# Shaping a minibinder for dihydrofolate reductase

Dihydrofolate reductase is the enzyme that regenerates tetrahydrofolate, and our target is a version from Alphaproteobacteria. The site, mostly loops and helices, mixes hydrophobic side chains with lysines and arginines.

Target sequence: MADNRVIGANGALPWKIPADLKHFKALTMGKPVVMGRRTFDSIGRPLPGRPNIVVSRNGNALPDGVDSADDIEKAVAIARRRAAECGADEIMVIGGETLYSALMPLADRIYLTEIHEKVAGDTFFPAADAAEWEEVTREDRSDIYRAPVSFVTLERRRNQASRSASPKT

Starting binder, 75 residues: MDFPPYYKNVRVRLNYEPVSDNLIRLTIEVDFVYKGRHVNLIEEFFYNKADPLDEEDLYMLAKFVIREYVDRQNQ

Folding the sequences together gives this model.
């Protein structure tokens, strides 16, 4: 799932950092991407090299080659079929907020980009409960933006939140 | 920069300026028509010159510039 973006406070997608965009491309390339209609319209074209699945109550005005589904469950079913066809090991949910909220219960992994900068406000990704989610990787970058940026991977905990079987990092 | 054919009234100008040994400032200027009015927007982005921007990157950055303006108009 690629629902790891902090959505900007002004309603804009957080694609203002070129290195973050390249990170997103690397994570999603060759994998099905599931998105809401507002997210698709914001991008303005199908993402190349990735099966695009758009959740929309009507499929009108979607380009050829884009899958449409009128509810989230149908969209996930289409995405799983496309993943099998192209050999992808993940289905990437790329927003927006409604899809993140609805699909969080099914998510296995969150790819998160943290921008360590004071802003007037932040658009919030649905809260990831630390009892359910474990940070498994963190890449800190001070060379890609005027403020520090971290690329973080969270995975859903399989068992009780115990560190007795602790993974070594 | 080439936009898909259905964006006939969008014009993009790009300017690249080195700001350090490894950092480039990209200025994107976008001209378009929104609700019958001409709009000119200018935004700056920074990237490492060892990791150049491709067509998809430039397209997405230009779309960000437009989207930010459009979202403010719809508040």
């Amino acid at each position: 799932m690629a629902d790891n973006r902090v959505i900007g406070a002004n309603g804009a997608l957080p694609w203002k950092i070129p290195a973050d965009l390249k990170h997103f491309k690397a994570l999603t390339m060759g994998k099905p991407v599931v998105m809401g209609r507002r997210t698709f319209d914001s991008i303005g074209r199908p993402l190349p090299g990735r099966p695009n699945i758009v959740v929309s109550r009507n499929g009108n005005a979607l380009p050829d080659g884009v899958d449409s589904a009128d509810d989230i469950e149908k969209a996930v079913a289409i995405a799983r079929r496309r993943a099998a066809e192209c050999g992808a090991d993940e289905i990437m949910v790329i927003g927006g907020e409604t899809l993140y909220s609805a699909l969080m219960p099914l998510a296995d992994r969150i790819y998160l980009t943290e921008i360590h900068e004071k802003v007037a406000g932040d658009t919030f990704f649905p809260a990831a409960d630390a009892a359910e989610w474990e940070e498994v990787t963190r890449e800190d970058r001070s060379d890609i933006y005027r403020a520090p940026v971290s690329f973080v991977t969270l995975e859903r905990r399989r068992n009780q939140a115990s560190r007795s079987a602790s993974p070594k990092t | 920069m080439d936009f898909p054919p259905y964006y006939k009234n969008v014009r993009v100008r790009l300017n690249y300026e080195p700001v350090s040994d490894n950092l480039i400032r990209l200025t994107i200027e976008v001209d378009f028509v929104y609700k019958g009015r001409h709009v000119n927007l200018i935004e700056e982005f920074f990237y490492n010159k060892a990791d150049p921007l491709d067509e998809e990157d430039l397209y997405m950055l230009a779309k960000f510039v437009i989207r930010e303006y459009v979202d403010r108009q719809n508040q």

All structures and binding effects here are inferred by computation, not measured. Each candidate modifies the best design so far, the baseline, and is compared with it. Substitutions are always in the binder, and each candidate combines several, so explanations are tentative.

## L53→N + E55→W + Y59→E + E68→A

Binder E55 forms a salt bridge with target R45, while Y59 rests against that arginine and hydrogen-bonds to target I43's backbone. L53 grazes the target and E68 has no steady partner. Is this candidate a better binder?

No, it is predicted to be far poorer, with no dependable bound structure. Removing the charge pairing and aromatic packing around R45 may be responsible.

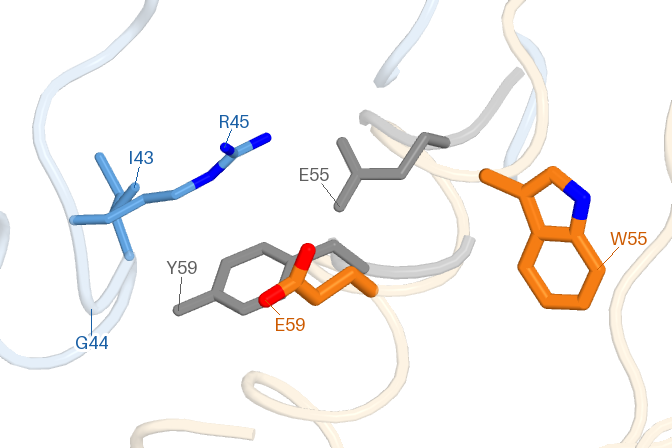
Y59→E and E55→W near target I43, G44 and R45, with old side chains gray, new ones orange and target residues blue. Throughout, dashed lines are the polar contacts of just the one model drawn; some don't hold up in repeat predictions, and the text doesn't count them.

## F45→Y + E56→T + F64→Q + E68→I

Binder F45 and F64 lie against target K16, E56 pairs with target R50, and E68 is free. Do these substitutions raise, lower or preserve binding?

They lower predicted binding sharply, and no reliable placement emerges. Threonine cannot replace E56's salt bridge, which is one possible cause.

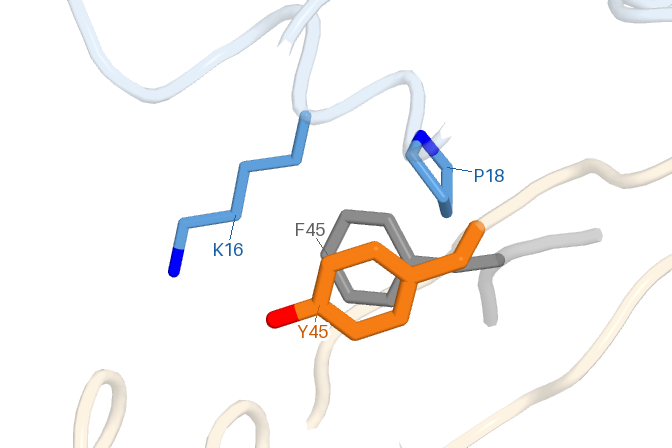
F45→Y beside target K16 and P18.

## K63→M + R67→M

Binder K63 skims target S42 through G44, and R67 hydrogen-bonds to S42. Is binding tightened or loosened?

Tightened considerably, by the look of the prediction, and this becomes the baseline. M67 settles against target W15, which M63 brushes. Trading positive charges for flexible, greasy side chains probably suits a hydrophobic patch with basic surroundings.

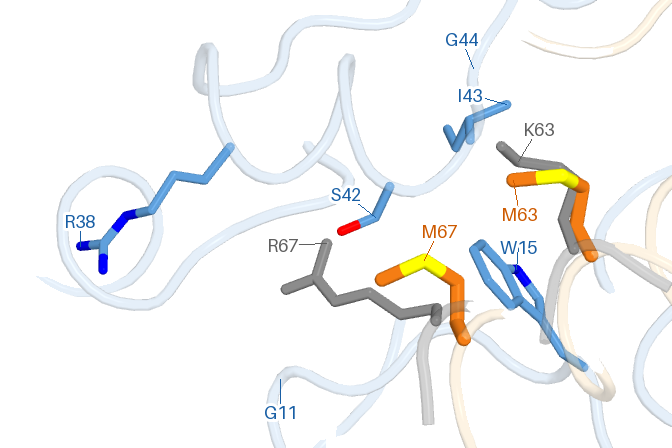
R67→M and K63→M near target W15, S42, I43 and G44.

## Y6→D + E55→W

Binder Y6 hydrogen-bonds to target D41's backbone, and E55 pairs with target R45. Does this version bind better?

No, it is modelled as poorer. Neither replacement finds a steady partner, so the lost polar interactions likely go uncompensated.

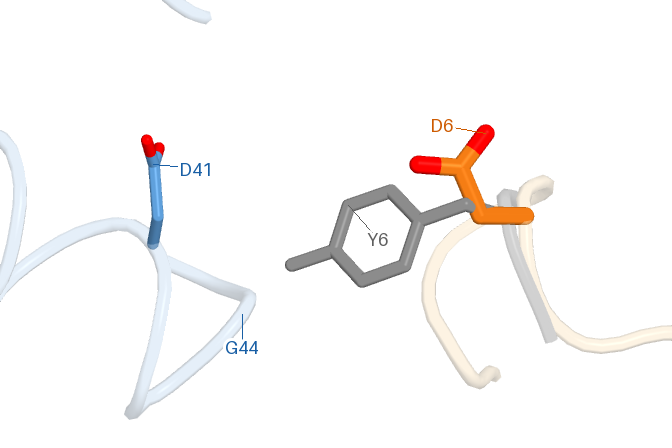
Y6→D near target D41 and G44.

## D51→E + D57→E + M60→L + F64→S

Consider binder D51 against target K22, D57 bridging target K22 and K25, M60 on target W15, L21 and I43, and F64 on target W15 and K16. Does binding rise, fall or hold?

It is predicted to rise, and these substitutions carry forward. The glutamates keep the aspartates' contacts, L60 swaps I43 for target L47, and S64 meets target P14 and hydrogen-bonds to W15's backbone. A small polar residue may fit this loop better than a ring.

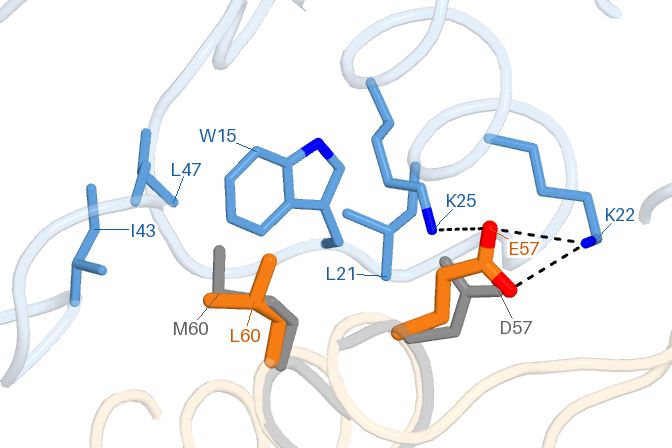
M60→L and D57→E among target W15, L21, K22, K25, I43 and L47.

## L53→F + Y59→F

Binder L53 touches target P18, while Y59 hydrogen-bonds to target I43's backbone and leans on R45. Do the phenylalanines tighten or loosen binding?

They loosen it greatly in the model. F53 adds contact with target K22 and F59 still meets R45, but without a hydroxyl the backbone bond disappears. Extra hydrophobic contact apparently cannot compensate.

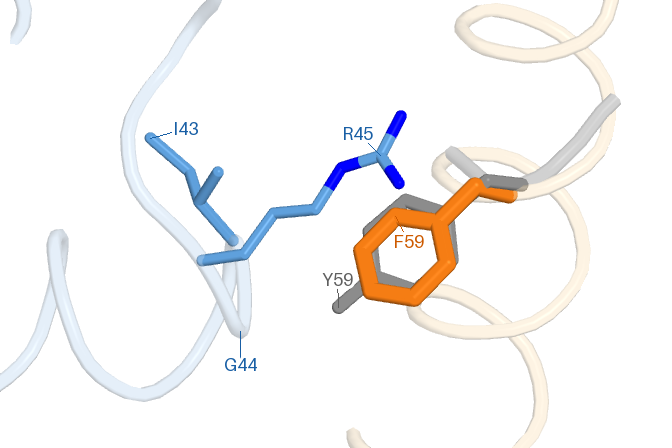
Y59→F beside target I43, G44 and R45.

## D2→L + E55→L + L60→Y

Binder D2 grazes target R45, E55 pairs with it, and L60 nestles among target W15, L21 and L47. Is this an improvement?

No, predicted binding is much weaker. L55 loses the salt bridge, and although Y60 additionally reaches target I43, its bulk and hydroxyl may fit this greasy patch poorly.

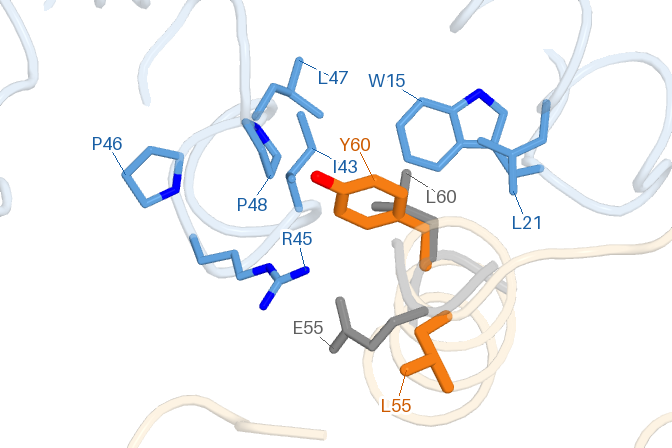
L60→Y and E55→L near target W15, L21, I43, R45 and L47.

## P4→A + F45→T + S64→Y + D71→Y

Binder P4 touches target G44, F45 covers target K16 and P18, S64 bonds to target W15's backbone, and D71 has no regular contact. Is binding raised, lowered or preserved?

Lowered, the prediction says, so the baseline stays. T45 and Y71 make new hydrogen bonds, but A4 loses contact and Y64 gives up the bond to W15. Binder Y6 also releases target D41. These losses seem to outweigh the gains.

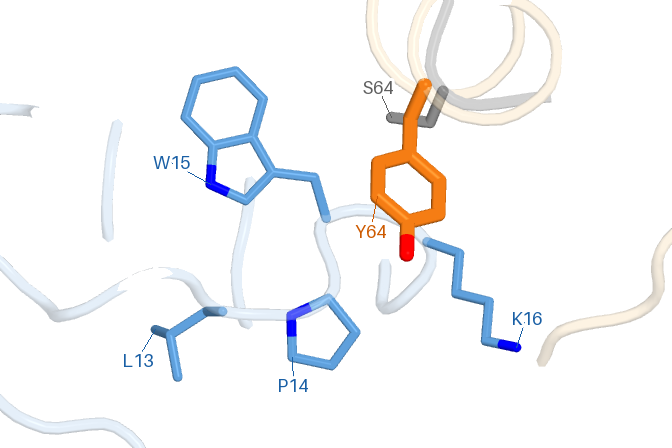
S64→Y beside target L13, P14, W15 and K16.

## F46→H + D54→R + E56→Q + Y59→F

Binder D54 and E56 pair with target K25 and R50 respectively, Y59 bonds to target I43's backbone, and F46 sits at the fringe. Tighter or looser?

Looser, as computed. H46 remains peripheral, while the salt bridges and backbone bond vanish. R54 also brings positive charge toward a lysine, which probably hurts.

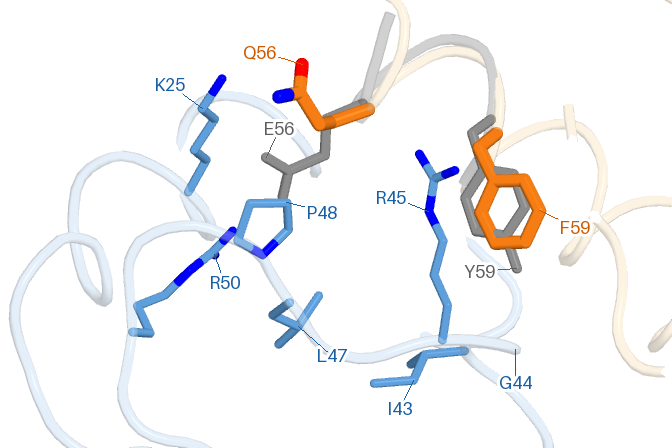
E56→Q and Y59→F near target K25, I43, R45, P48 and R50.

## E56→D + E57→Y

Binder E56 pairs with target R50, and E57 with target K22 and K25. Does this candidate beat the baseline?

No, it is expected to bind far worse, and its position on the target is unresolved. Tyrosine lacks the charge for the lysines, and aspartate may be too short for R50.

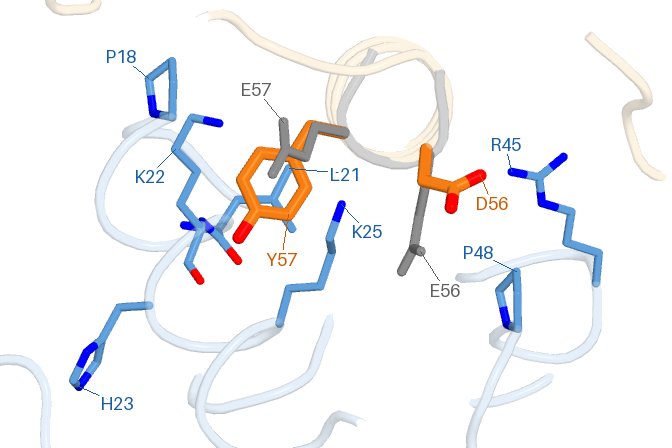
E57→Y and E56→D, overlaid on the baseline's pose, near target L21, K22, K25 and P48.

## D2→L + P4→A + E56→L + D71→Y

Consider binder E56, which touches target K25 and P48 and pairs with R50. P4 meets target G44, while D2 and D71 contribute little contact. Does binding go up, go down or stay level?

It drops steeply in the prediction. Y71 reaches target P14, but L56 retains only P48, and binder E55 and Y6 lose their polar links. Position 56 seems to need charge as well as packing.

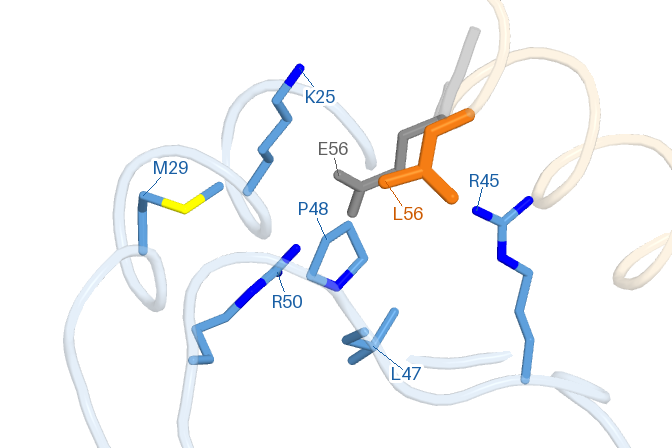
E56→L near target K25, P48 and R50.

## Y6→R + F45→W + F46→M + E51→D

Binder Y6 bonds to target D41's backbone, F45 covers target K16 and P18, F46 grazes target I144, and E51 touches target K22. Is the grip tightened or loosened?

Loosened, judging by the model. Yet R6 keeps the bond, W45 adds target Y145 and a hydrogen bond to K16's backbone, and D51 pairs with K22. The contacts don't explain this result.

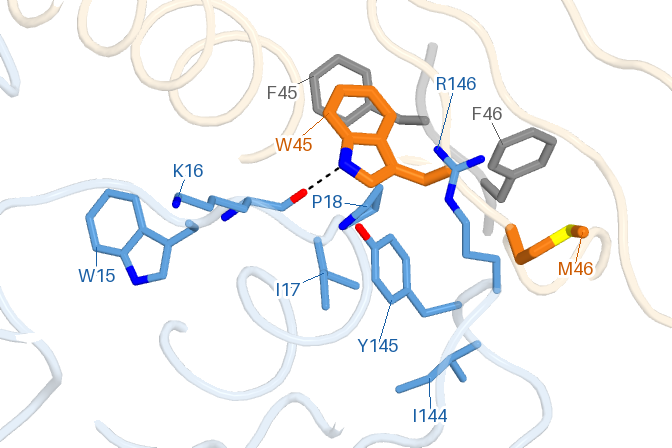
F45→W and F46→M near target K16, P18, I144 and Y145.

## N22→I + I24→T + F46→E

Binder N22 and I24 have no lasting target contact, and F46 skims target P18 and I144. Is this version the better binder?

Yes, it is predicted to be, and it becomes the baseline. I22 meets target D143, which binder N48 now hydrogen-bonds to, while T24 stays clear. E46 lightly touches target R146, where negative charge may help. The gain plausibly comes from engaging this extra loop.

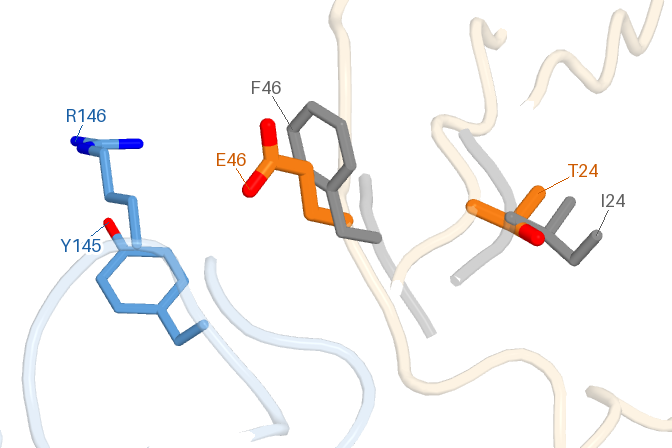
F46→E and I24→T, with target Y145 and R146.

## N15→Y + A50→D

Neither binder N15 nor A50 steadily touches the target. Does replacing them raise, lower or preserve binding?

Predicted binding is roughly preserved, and the baseline stands. The new side chains also make no steady contact, probably explaining the tie.

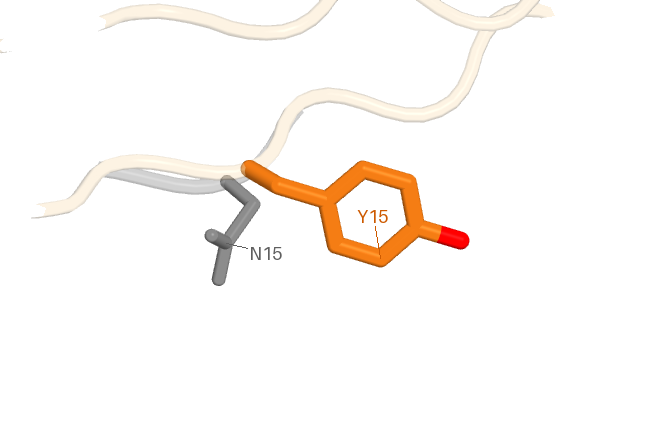
N15→Y, with no target residue close enough to draw.

## E56→D + E57→Q + Y59→R

Binder E56 pairs with target R50, E57 bridges target K22 and K25, and Y59 engages target I43 and R45. Does binding tighten or loosen?

It loosens substantially, by the computed result. D56 switches to R45, binder E55 loses that partner, and Q57 abandons the lysines. R59 keeps the bond to I43's backbone but puts positive charge beside R45. The charge matching appears to unravel.

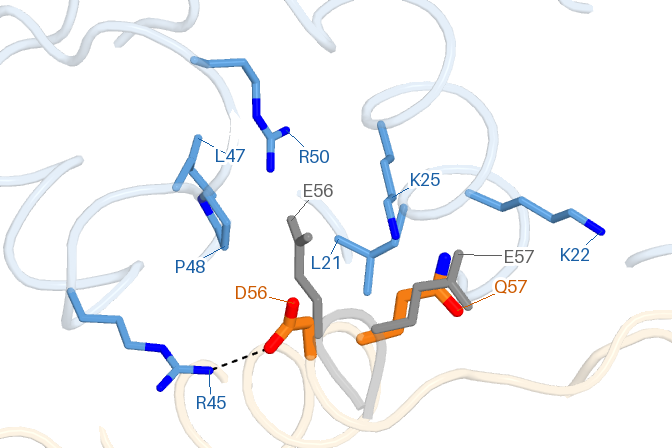
E56→D and E57→Q near target K22, K25, R45 and R50.

## P4→A + P52→M + L60→A

Binder P4 touches target G44, P52's backbone bonds to target K22, and L60 contacts target W15, L21 and L47. Is this candidate better?

No, it is modelled as weaker. M52 keeps the backbone bond, but A60 no longer reaches L47, suggesting an underfilled patch. Binder Y6 also lets go of target D41.

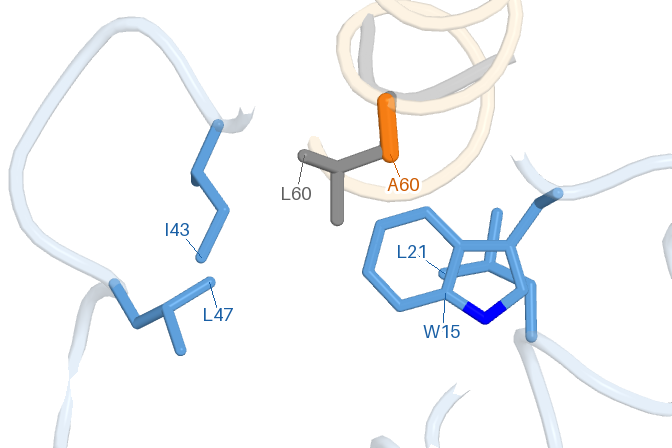
L60→A among target W15, L21, I43 and L47.

## P4→S + E46→L + E55→A + L61→I

Consider binder P4 on target G44, E46 near target R146, E55 paired with target R45, and L61 on target P18 and L21. Is binding raised, lowered or preserved?

Lowered, in the prediction. I61 keeps leucine's contacts, and S4 takes over from binder Y6 in bonding to target D41's backbone. Removing the negative charges near the arginines is the likelier cost.

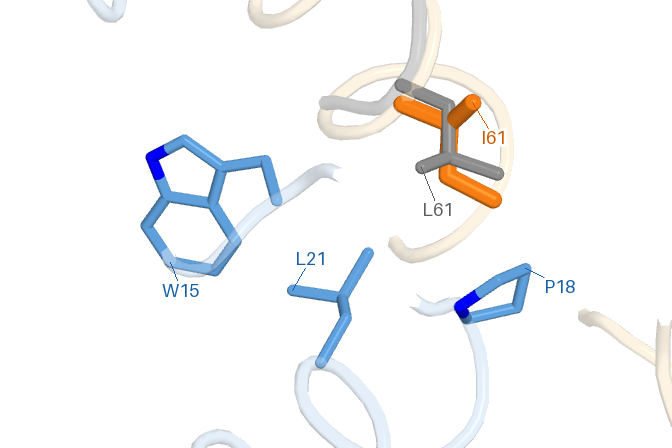
L61→I beside target W15, P18 and L21.

## What the target wants

The best design carries N22→I + I24→T + F46→E + D51→E + D57→E + M60→L + K63→M + F64→S + R67→M. It is predicted to bind far better than the start, with a confidently modelled interface.

Its sequence: MDFPPYYKNVRVRLNYEPVSDILTRLTIEVDFVYKGRHVNLIEEFEYNKAEPLDEEELYLLAMSVIMEYVDRQNQ

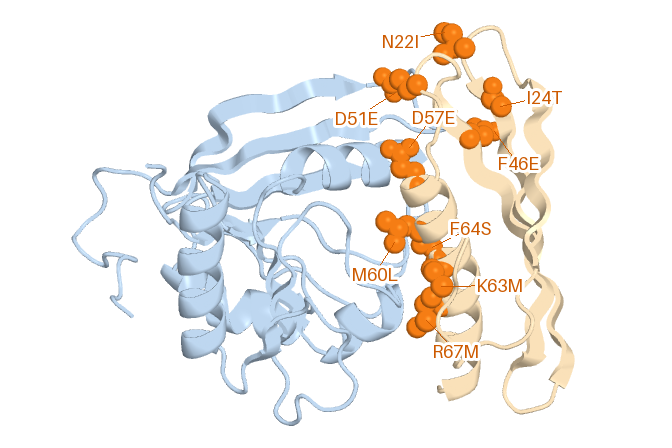
The final complex, with the target pale blue, the binder pale orange and side chains that differ from the start as orange spheres.

The predictions favor a binder helix with a hydrophobic face bordered by acids. Binder L60 and L61 cover target W15, P18, L21 and L47, and leucine at 60 appears to suit better than alanine or tyrosine. Methionines at 63 and 67 are preferred to the original basic pair. Binder D54, E55, E56 and E57 answer target K22, K25, R45 and R50, and every candidate that removes one of these charges or shortens E56 fares worse.

The models also favor hydrogen bonds to the target's backbone from binder Y6, Y59 and S64, with Y59 offering both a hydroxyl and an uncharged ring. At the edges, they support keeping binder P4 and F45, and reaching the target's D143–R146 loop through I22, E46 and N48. They argue against positive charge facing the target's basic residues, and against trading salt bridges or backbone bonds for bulk.